The binder, a small helical protein, covered a surface made mostly of loops on the carboxypeptidase regulatory-like domain-containing protein of a Planctomycetales bacterium, along with parts of its strands and a short helical stretch.

Target sequence: MVIVGCGGSPPKPSTVPVTGTVTYKGQPVEGAAVNFYVDGSPAPSSATTDASGKFALSSFGDKEGAPIGSATVTVTKIQGGAGADPDNPGASASAGEPKNSLPDKYASTMTSPLQFEVKSGDANDFPIDLTD

Starting binder: SREFIRNFMNIVRNELRALVKFPDSREEYEKNKRMLIMMFRRRSDQYVEYMGLSRRAARRHAREFNRMLREAERKWKRRMQ

Predicted complex (target, then binder):
């Protein structure tokens, strides 16, 4: 168990369901890590896309969806090194350099052009079409 | 919680790759570096507060972040040659 170093934790923010799809060059992207950085949220809301490129976000370890608000979105598909066991750094060195198969501009909140609004009472189903 | 910290460190690695790749001046590099350091510290504090990350584990990940940040700076300088 990871021990909290201070007293009790604040309540986790409320969330609403968020889904979407990821395509690149017109093709669905399987196995992509999708992260929504919603303004005011203490942590990103995340998902991994399925074989059809579809995702459903979760937040805070156990809540479905994401908080309401404006979000910057990153999308990456990292293969190799970064998928190695994080408890054994030597294994990462053996796996070689990690490689992102999607355009790198989508990998950083400082460069990503992807902006979406998560709204109460909305479907919050976001098509994400990545381009070079 | 172990999945949380793995995801956080993967996000940090992605941001560090962008820090190497995209700035085209020392001024831009230093600005983006400062932003990344601030984001790392804020997220680390929030994970301790909200997600049960111990302060010892947070310090371990901060040392790893600092190591990766030094490596990113060397890579960025090489790119600028």
């Amino acid at each position: 168990m990871v021990i909290v170093g201070c007293g009790g934790s604040p309540p986790k923010p409320s969330t609403v369901p968020v889904t979407g799809t990821v395509t690149y060059k017109g093709q669905p992207v399987e196995g992509a890590a999708v992260n929504f950085y919603v303004d005011g949220s203490p942590a990103p809301s995340s998902a991994t896309t399925d074989a059809s490129g579809k995702f459903a976000l979760s937040s805070f370890g156990d809540k479905e969806g994401a908080p309401i608000g404006s979000a910057t979105v990153t999308v990456t598909k990292i293969q190799g090194g970064a998928g190695a066991d994080p408890d054994n750094p030597g294994a990462s060195a053996s796996a070689g350099e990690p490689k992102n198969s999607l355009p790198d501009k989508y990998a950083s909140t400082m460069t990503s052009p992807l902006q979406f609004e998560v709204k109460s009472g909305d479907a919050n189903d976001f098509p994400i079409d990545l381009t070079d | 919680s172990r999945e949380f910290i793995r995801n956080f460190m993967n996000i940090v690695r992605n941001e560090l790759r962008a820090l190497v790749k995209f700035p085209d001046s020392r001024e831009e590099y230093e600005k983006n570096k400062r932003m990344l350091i601030m984001m790392f510290r804020r997220r680390s504090d929030q994970y301790v507060e909200y997600m049960g990350l111990s302060r010892r584990a947070a310090r371990r990940h901060a040392r790893e972040f600092n190591r990766m940040l030094r490596e990113a700076e060397r890579k960025w300088k090489r790119r600028m040659q």

The binder's first helix ran past target N35, Y37 and S46 toward the segment from D104 to T111. Its second helix lay against target M110, P42 and P10, and the following loop reached target F60. All structures were predictions, and every effect on binding was computed from them rather than measured. Each mutant was made from the best design so far, called the template, and compared with it.

## Mutant 1: M51L

Binder M51, in the loop after helix 2, rested against target F60. The M51L mutant was predicted to associate with the target more readily, and it became the template. Leucine kept the F60 contact, while binder F4 gained target S59 and binder N7 lost its hydrogen bond to target S46. Being less flexible than methionine, leucine may have settled against the ring at a lower entropic cost.

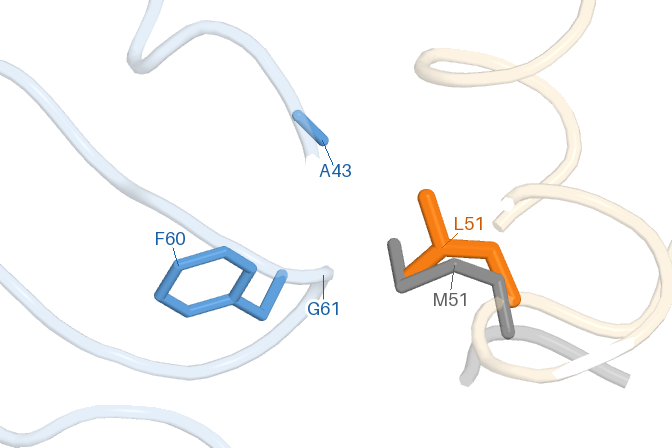
M51L, with the old side chain in gray, the new one in orange, and target A43, F60 and G61 in blue. Dashes in these pictures mark polar contacts in a single prediction; the discussion ignores those that don't recur across predictions.

## Mutant 2: K75E

Binder K75, on helix 3, had no lasting contact with the target. Introducing K75E gave essentially no shift in predicted binding, and the template stayed. Glutamate found no partner either, which probably explains why reversing the charge mattered so little.

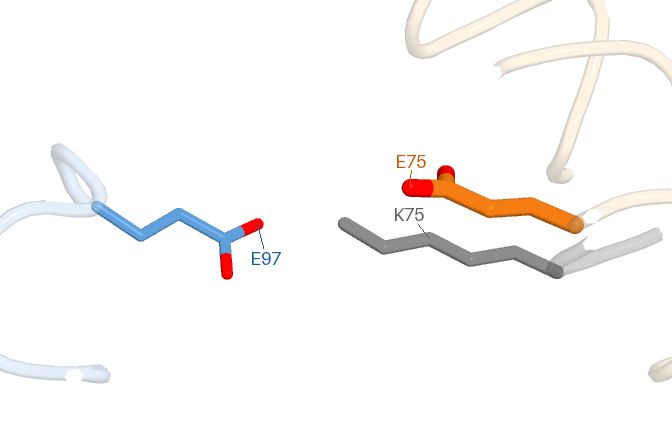
K75E, shown with target E97.

## Mutant 3: F4N

Binder F4, on helix 1, lay against target S59, F60 and G61. Once F4N was made, the modelled interaction was undermined, and the mutation was dropped. Asparagine only grazed F60 and G61, suggesting that a small polar amide was a poor substitute for nonpolar surface here.

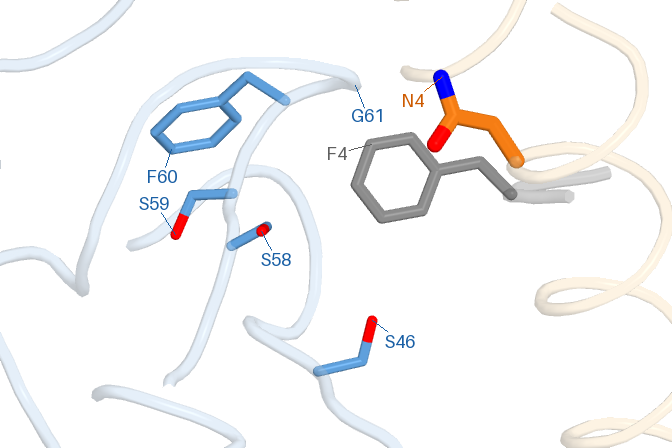
F4N, with target S46, S58, S59, F60 and G61.

## Mutant 4: L51T

L51T put threonine in place of the binder leucine that touched target F60. The predicted verdict was worse, so leucine stayed. Threonine made no stable contact, and binder F4 lost target S59. Unlike leucine and methionine, it was probably too short to reach the ring.

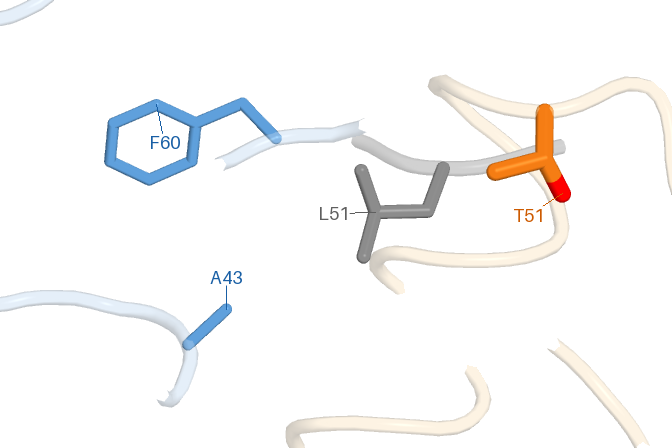
L51T, with target A43 and F60.

## Mutant 5: F22Y

Binder F22, on helix 1, nestled against target D104, K105 and T111. The F22Y mutant showed far poorer predicted binding and was discarded. It could not be placed reliably on the target, so no contacts were available to explain the result. Tyrosine adds only a hydroxyl, which the site may have been unable to accommodate.

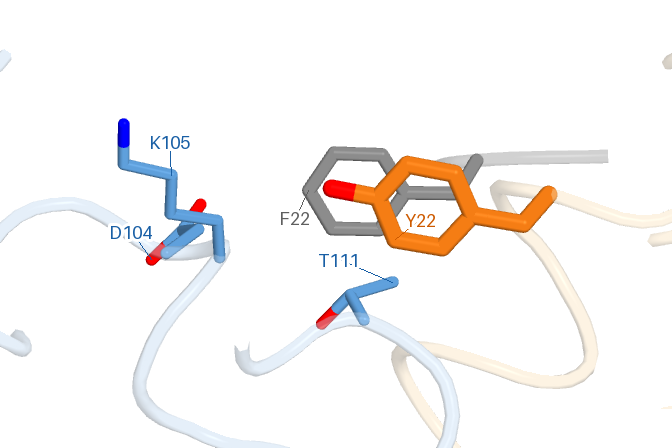
F22Y, with target D104, K105 and T111.

## Mutant 6: E15D

Binder E15, on helix 1, leaned on target S108 and hydrogen-bonded to S108 and T109, including the T109 backbone. The E15D change seemed to help predicted binding, and it entered the template. Aspartate kept only the hydrogen bond to S108, but binder N14 now met target A107 and binder L36 met target M110, while binder F4 lost target S59. The shorter acid may have let its neighbors settle closer, trading hydrogen bonds for packing.

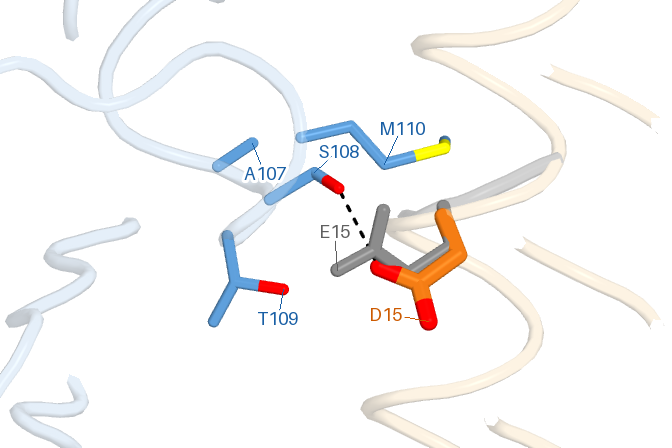
E15D, with target A107, S108, T109 and M110.

## Mutant 7: E49D

Binder E49, late in helix 2, only brushed target P10. The E49D mutant was predicted to associate about as readily as the template and was not kept. Aspartate lay against P10 and formed a backbone hydrogen bond with target S9, but these added contacts brought no evident benefit.

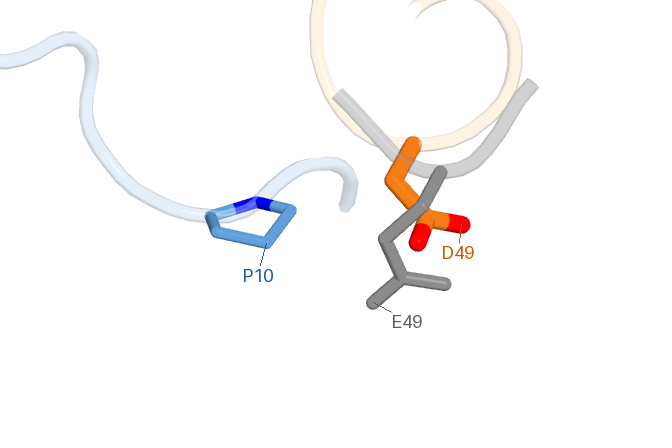
E49D, with target P10.

## Mutant 8: D15E/S25T/L51M

Binder D15 hydrogen-bonded to target S108, binder S25 sat in a loop without a steady partner, and binder L51 touched target F60. Introducing D15E/S25T/L51M gave a steep decline in predicted binding, and the template stood.

Glutamate recovered its earlier hydrogen bonds, methionine touched target F60 and G61, and threonine remained free. Binder R43 gained target P44, but binder N7, I11 and L36 lost contacts with target N35, Y37 and M110, respectively. Undoing two earlier gains plausibly did the damage, although a cost from S25T could not be excluded.

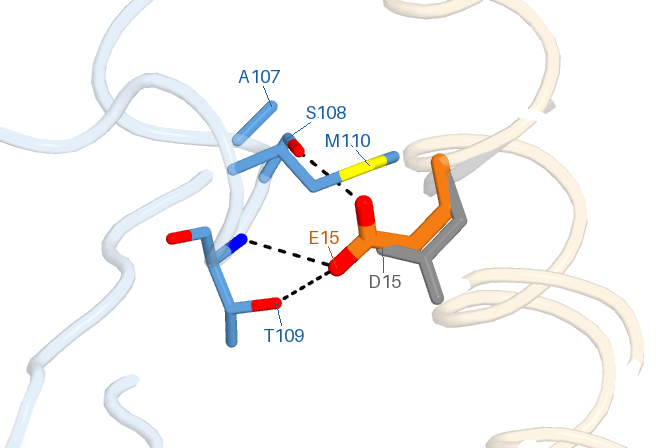
D15E, with target A107, S108, T109 and M110.

## Mutant 9: R43F/Q46K

On helix 2, binder R43 grazed target Y37 and binder Q46 rested on target P42. Once R43F/Q46K was made, the computed interaction weakened, and neither mutation was kept.

Phenylalanine covered target A43 and P44, and lysine stayed on P42. Contacts also formed with target S46, N35 and K12. However, binder K21 and F22 stopped packing against target D104, and F22 lost target K105 too. Gains in one region may have pulled the binder away from another.

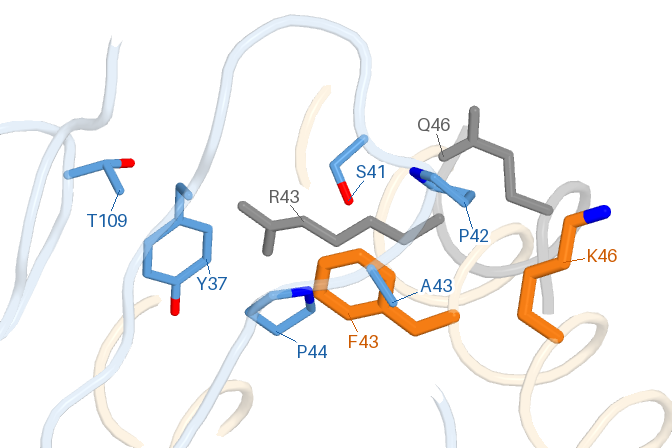
R43F/Q46K, with target Y37, P42, A43 and P44.

## Mutant 10: N32V/M39L/R43V

N32V/M39L/R43V replaced lightly engaged residues on binder helix 2: N32 skimmed target M110, M39 skimmed target T109 and M110, and R43 skimmed target Y37. The prediction was far worse, and the template was retained. No dependable bound arrangement emerged. Valine is a poor helix former and may have unsettled helix 2, but no single mutation could be blamed.

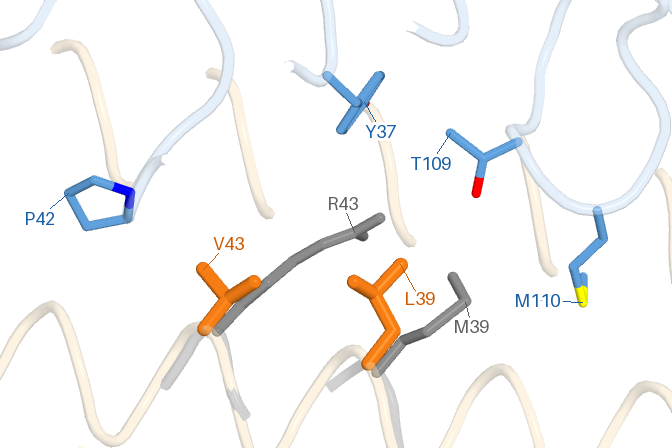
R43V and M39L laid onto the earlier design's pose, with target Y37, P42, T109 and M110.

## Mutant 11: F4V/R43Q

Binder F4 lay against target F60 and G61, while binder R43 still only grazed target Y37. The F4V/R43Q mutant showed better predicted binding and became the template. Valine just reached target G61, and glutamine lightly touched target Y37, P42, A43 and P44. Such faint contacts did not explain the gain, and neither mutation was tested alone. Binder position 4 evidently did not require a ring in this combination.

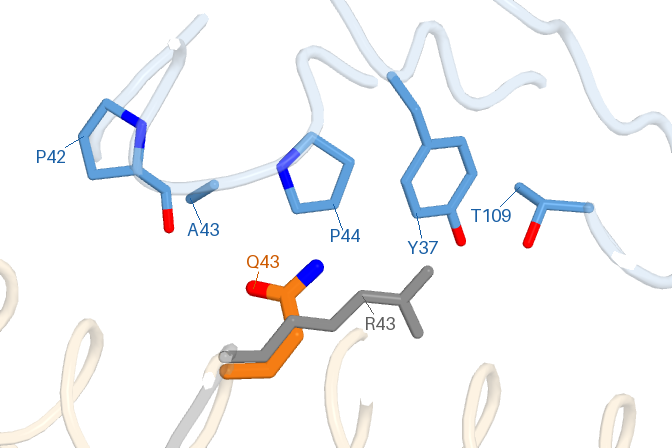
R43Q, with target Y37, P42, A43 and P44.

## Mutant 12: F22Y

In the new template, binder F22 still met target D104, K105 and T111. The F22Y change seemed to hurt predicted binding badly and was rejected. Tyrosine held only T111, and binder K21 lost its packing against D104. The hydroxyl's bulk, or the cost of removing it from water, probably displaced the ring.

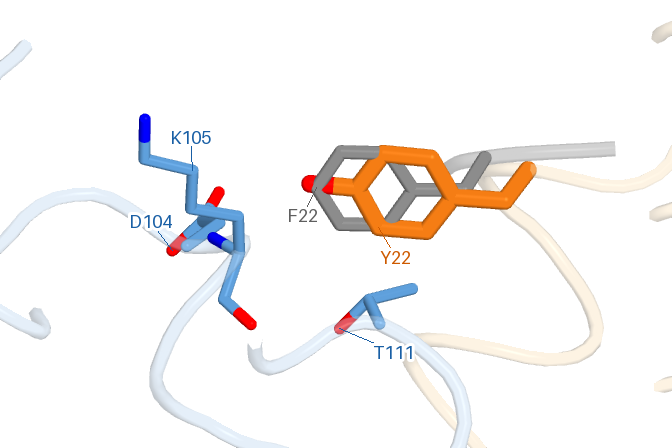
F22Y, with target D104, K105 and T111.

## Mutant 13: D15E/F22Y/D45E

Binder D15 bonded to target S108, binder F22 met target D104, K105 and T111, and binder D45 on helix 2 had no regular partner. The D15E/F22Y/D45E mutant was predicted to associate far less readily and was set aside. Binder E15 regained its bonds to target T109, E45 stayed free, and tyrosine again held only target T111. F22Y was the likeliest cause, since it had produced a large loss alone on this template.

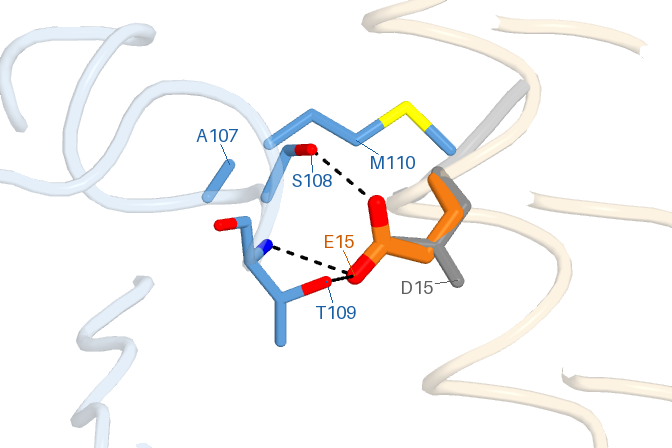
D15E, with target A107 through M110.

## Mutant 14: D15E/Q43M/Q46F

Binder D15 bonded to target S108, binder Q43 brushed target Y37 and P42 through P44, and binder Q46 rested on target P42. Introducing D15E/Q43M/Q46F improved predicted binding, and all three mutations were carried forward.

Glutamate restored its network with target S108 and T109, methionine settled on target P44, and phenylalanine spanned target P42, A43 and F60. Binder N7 bonded to target S46 and binder R42 reached target P42, while binder I11, N14 and Y50 lost target Y37, A107 and P42, respectively. Better coverage of a nonpolar patch was a plausible reason for the gain, though the individual contributions were not separated.

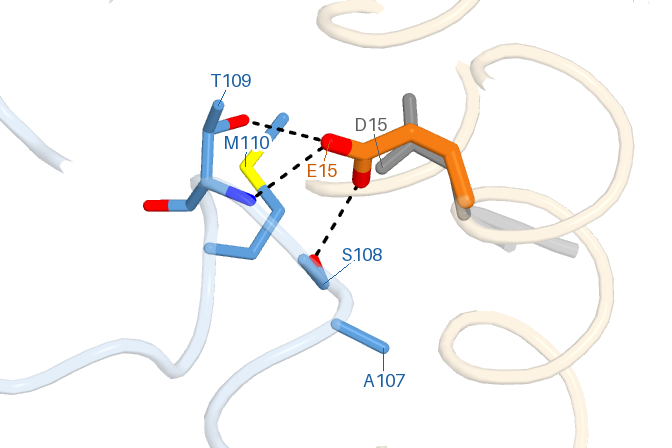
D15E, with target A107, S108, T109 and M110.

## Mutant 15: R42Y

Binder R42, on helix 2, lay against target P42. Once R42Y was made, the modelled interaction was roughly preserved, and the template stayed. Tyrosine kept the proline contact, and binder F46 gained target K12. An aromatic ring and the aliphatic stem of arginine apparently served about equally well.

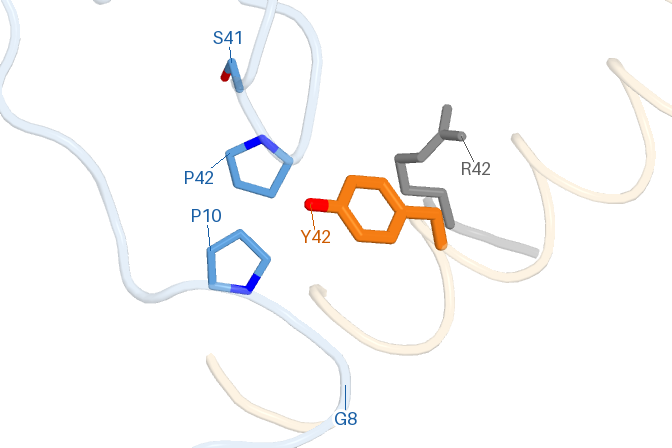
R42Y, with target G8, P10, S41 and P42.

## Mutant 16: E15N/R42K

E15N/R42K replaced the binder glutamate bonded to target S108 and T109 and the arginine resting on target P42. The predicted result was worse, and neither mutation was kept. Asparagine held S108 but lost T109, while lysine kept P42 and bonded to the backbone of target S41. Since aspartate had done well without bonding to T109, the missing negative charge was a more plausible cause than the missing bonds, though R42K may have contributed.

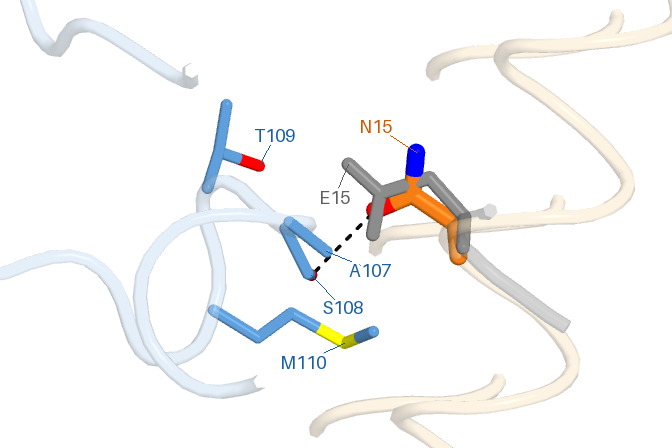
E15N, with target A107, S108, T109 and M110.

## What the target wanted

The best design was mutant 14: SREVIRNFMNIVRNELRALVKFPDSREEYEKNKRMLIMMFRRMSDFYVEYLGLSRRAARRHAREFNRMLREAERKWKRRMQ

It differed from the start by F4V/R43M/Q46F/M51L and was predicted to bind far better, with a confidently modelled interface.

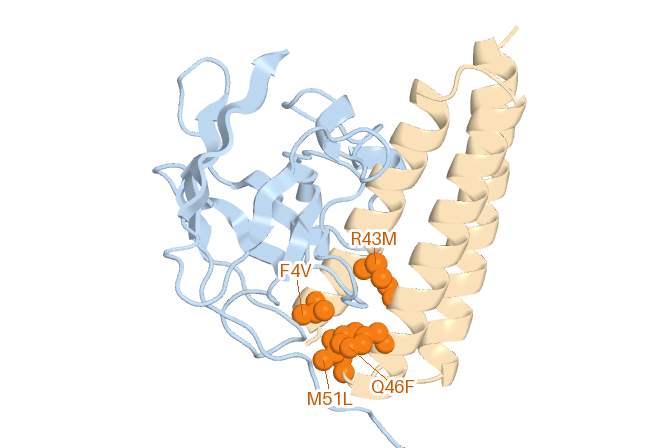
The final complex, with the target in pale blue, the binder in pale orange and side chains that differ from the start as orange spheres.

Along target D104 to T111, the predictions favored phenylalanine at binder position 22, beside a salt bridge from binder K21 to target D104. They also favored an acid at binder position 15, facing target S108. Aspartate won the direct comparison, although the best design carried glutamate.

Around target P42, A43, P44 and F60, they favored nonpolar binder side chains: leucine at 51 and, as part of a combination, methionine at 43 with phenylalanine at 46. Binder positions 42, 49 and 75 tolerated the single mutations tried.

The predictions argued against tyrosine at binder position 22, small polar residues at 4 and 51, and the combinations R43F/Q46K, E15N/R42K and N32V/M39L/R43V. Added contacts alone were an unreliable guide, and every mutant that loosened the packing against target D104 was predicted to bind worse.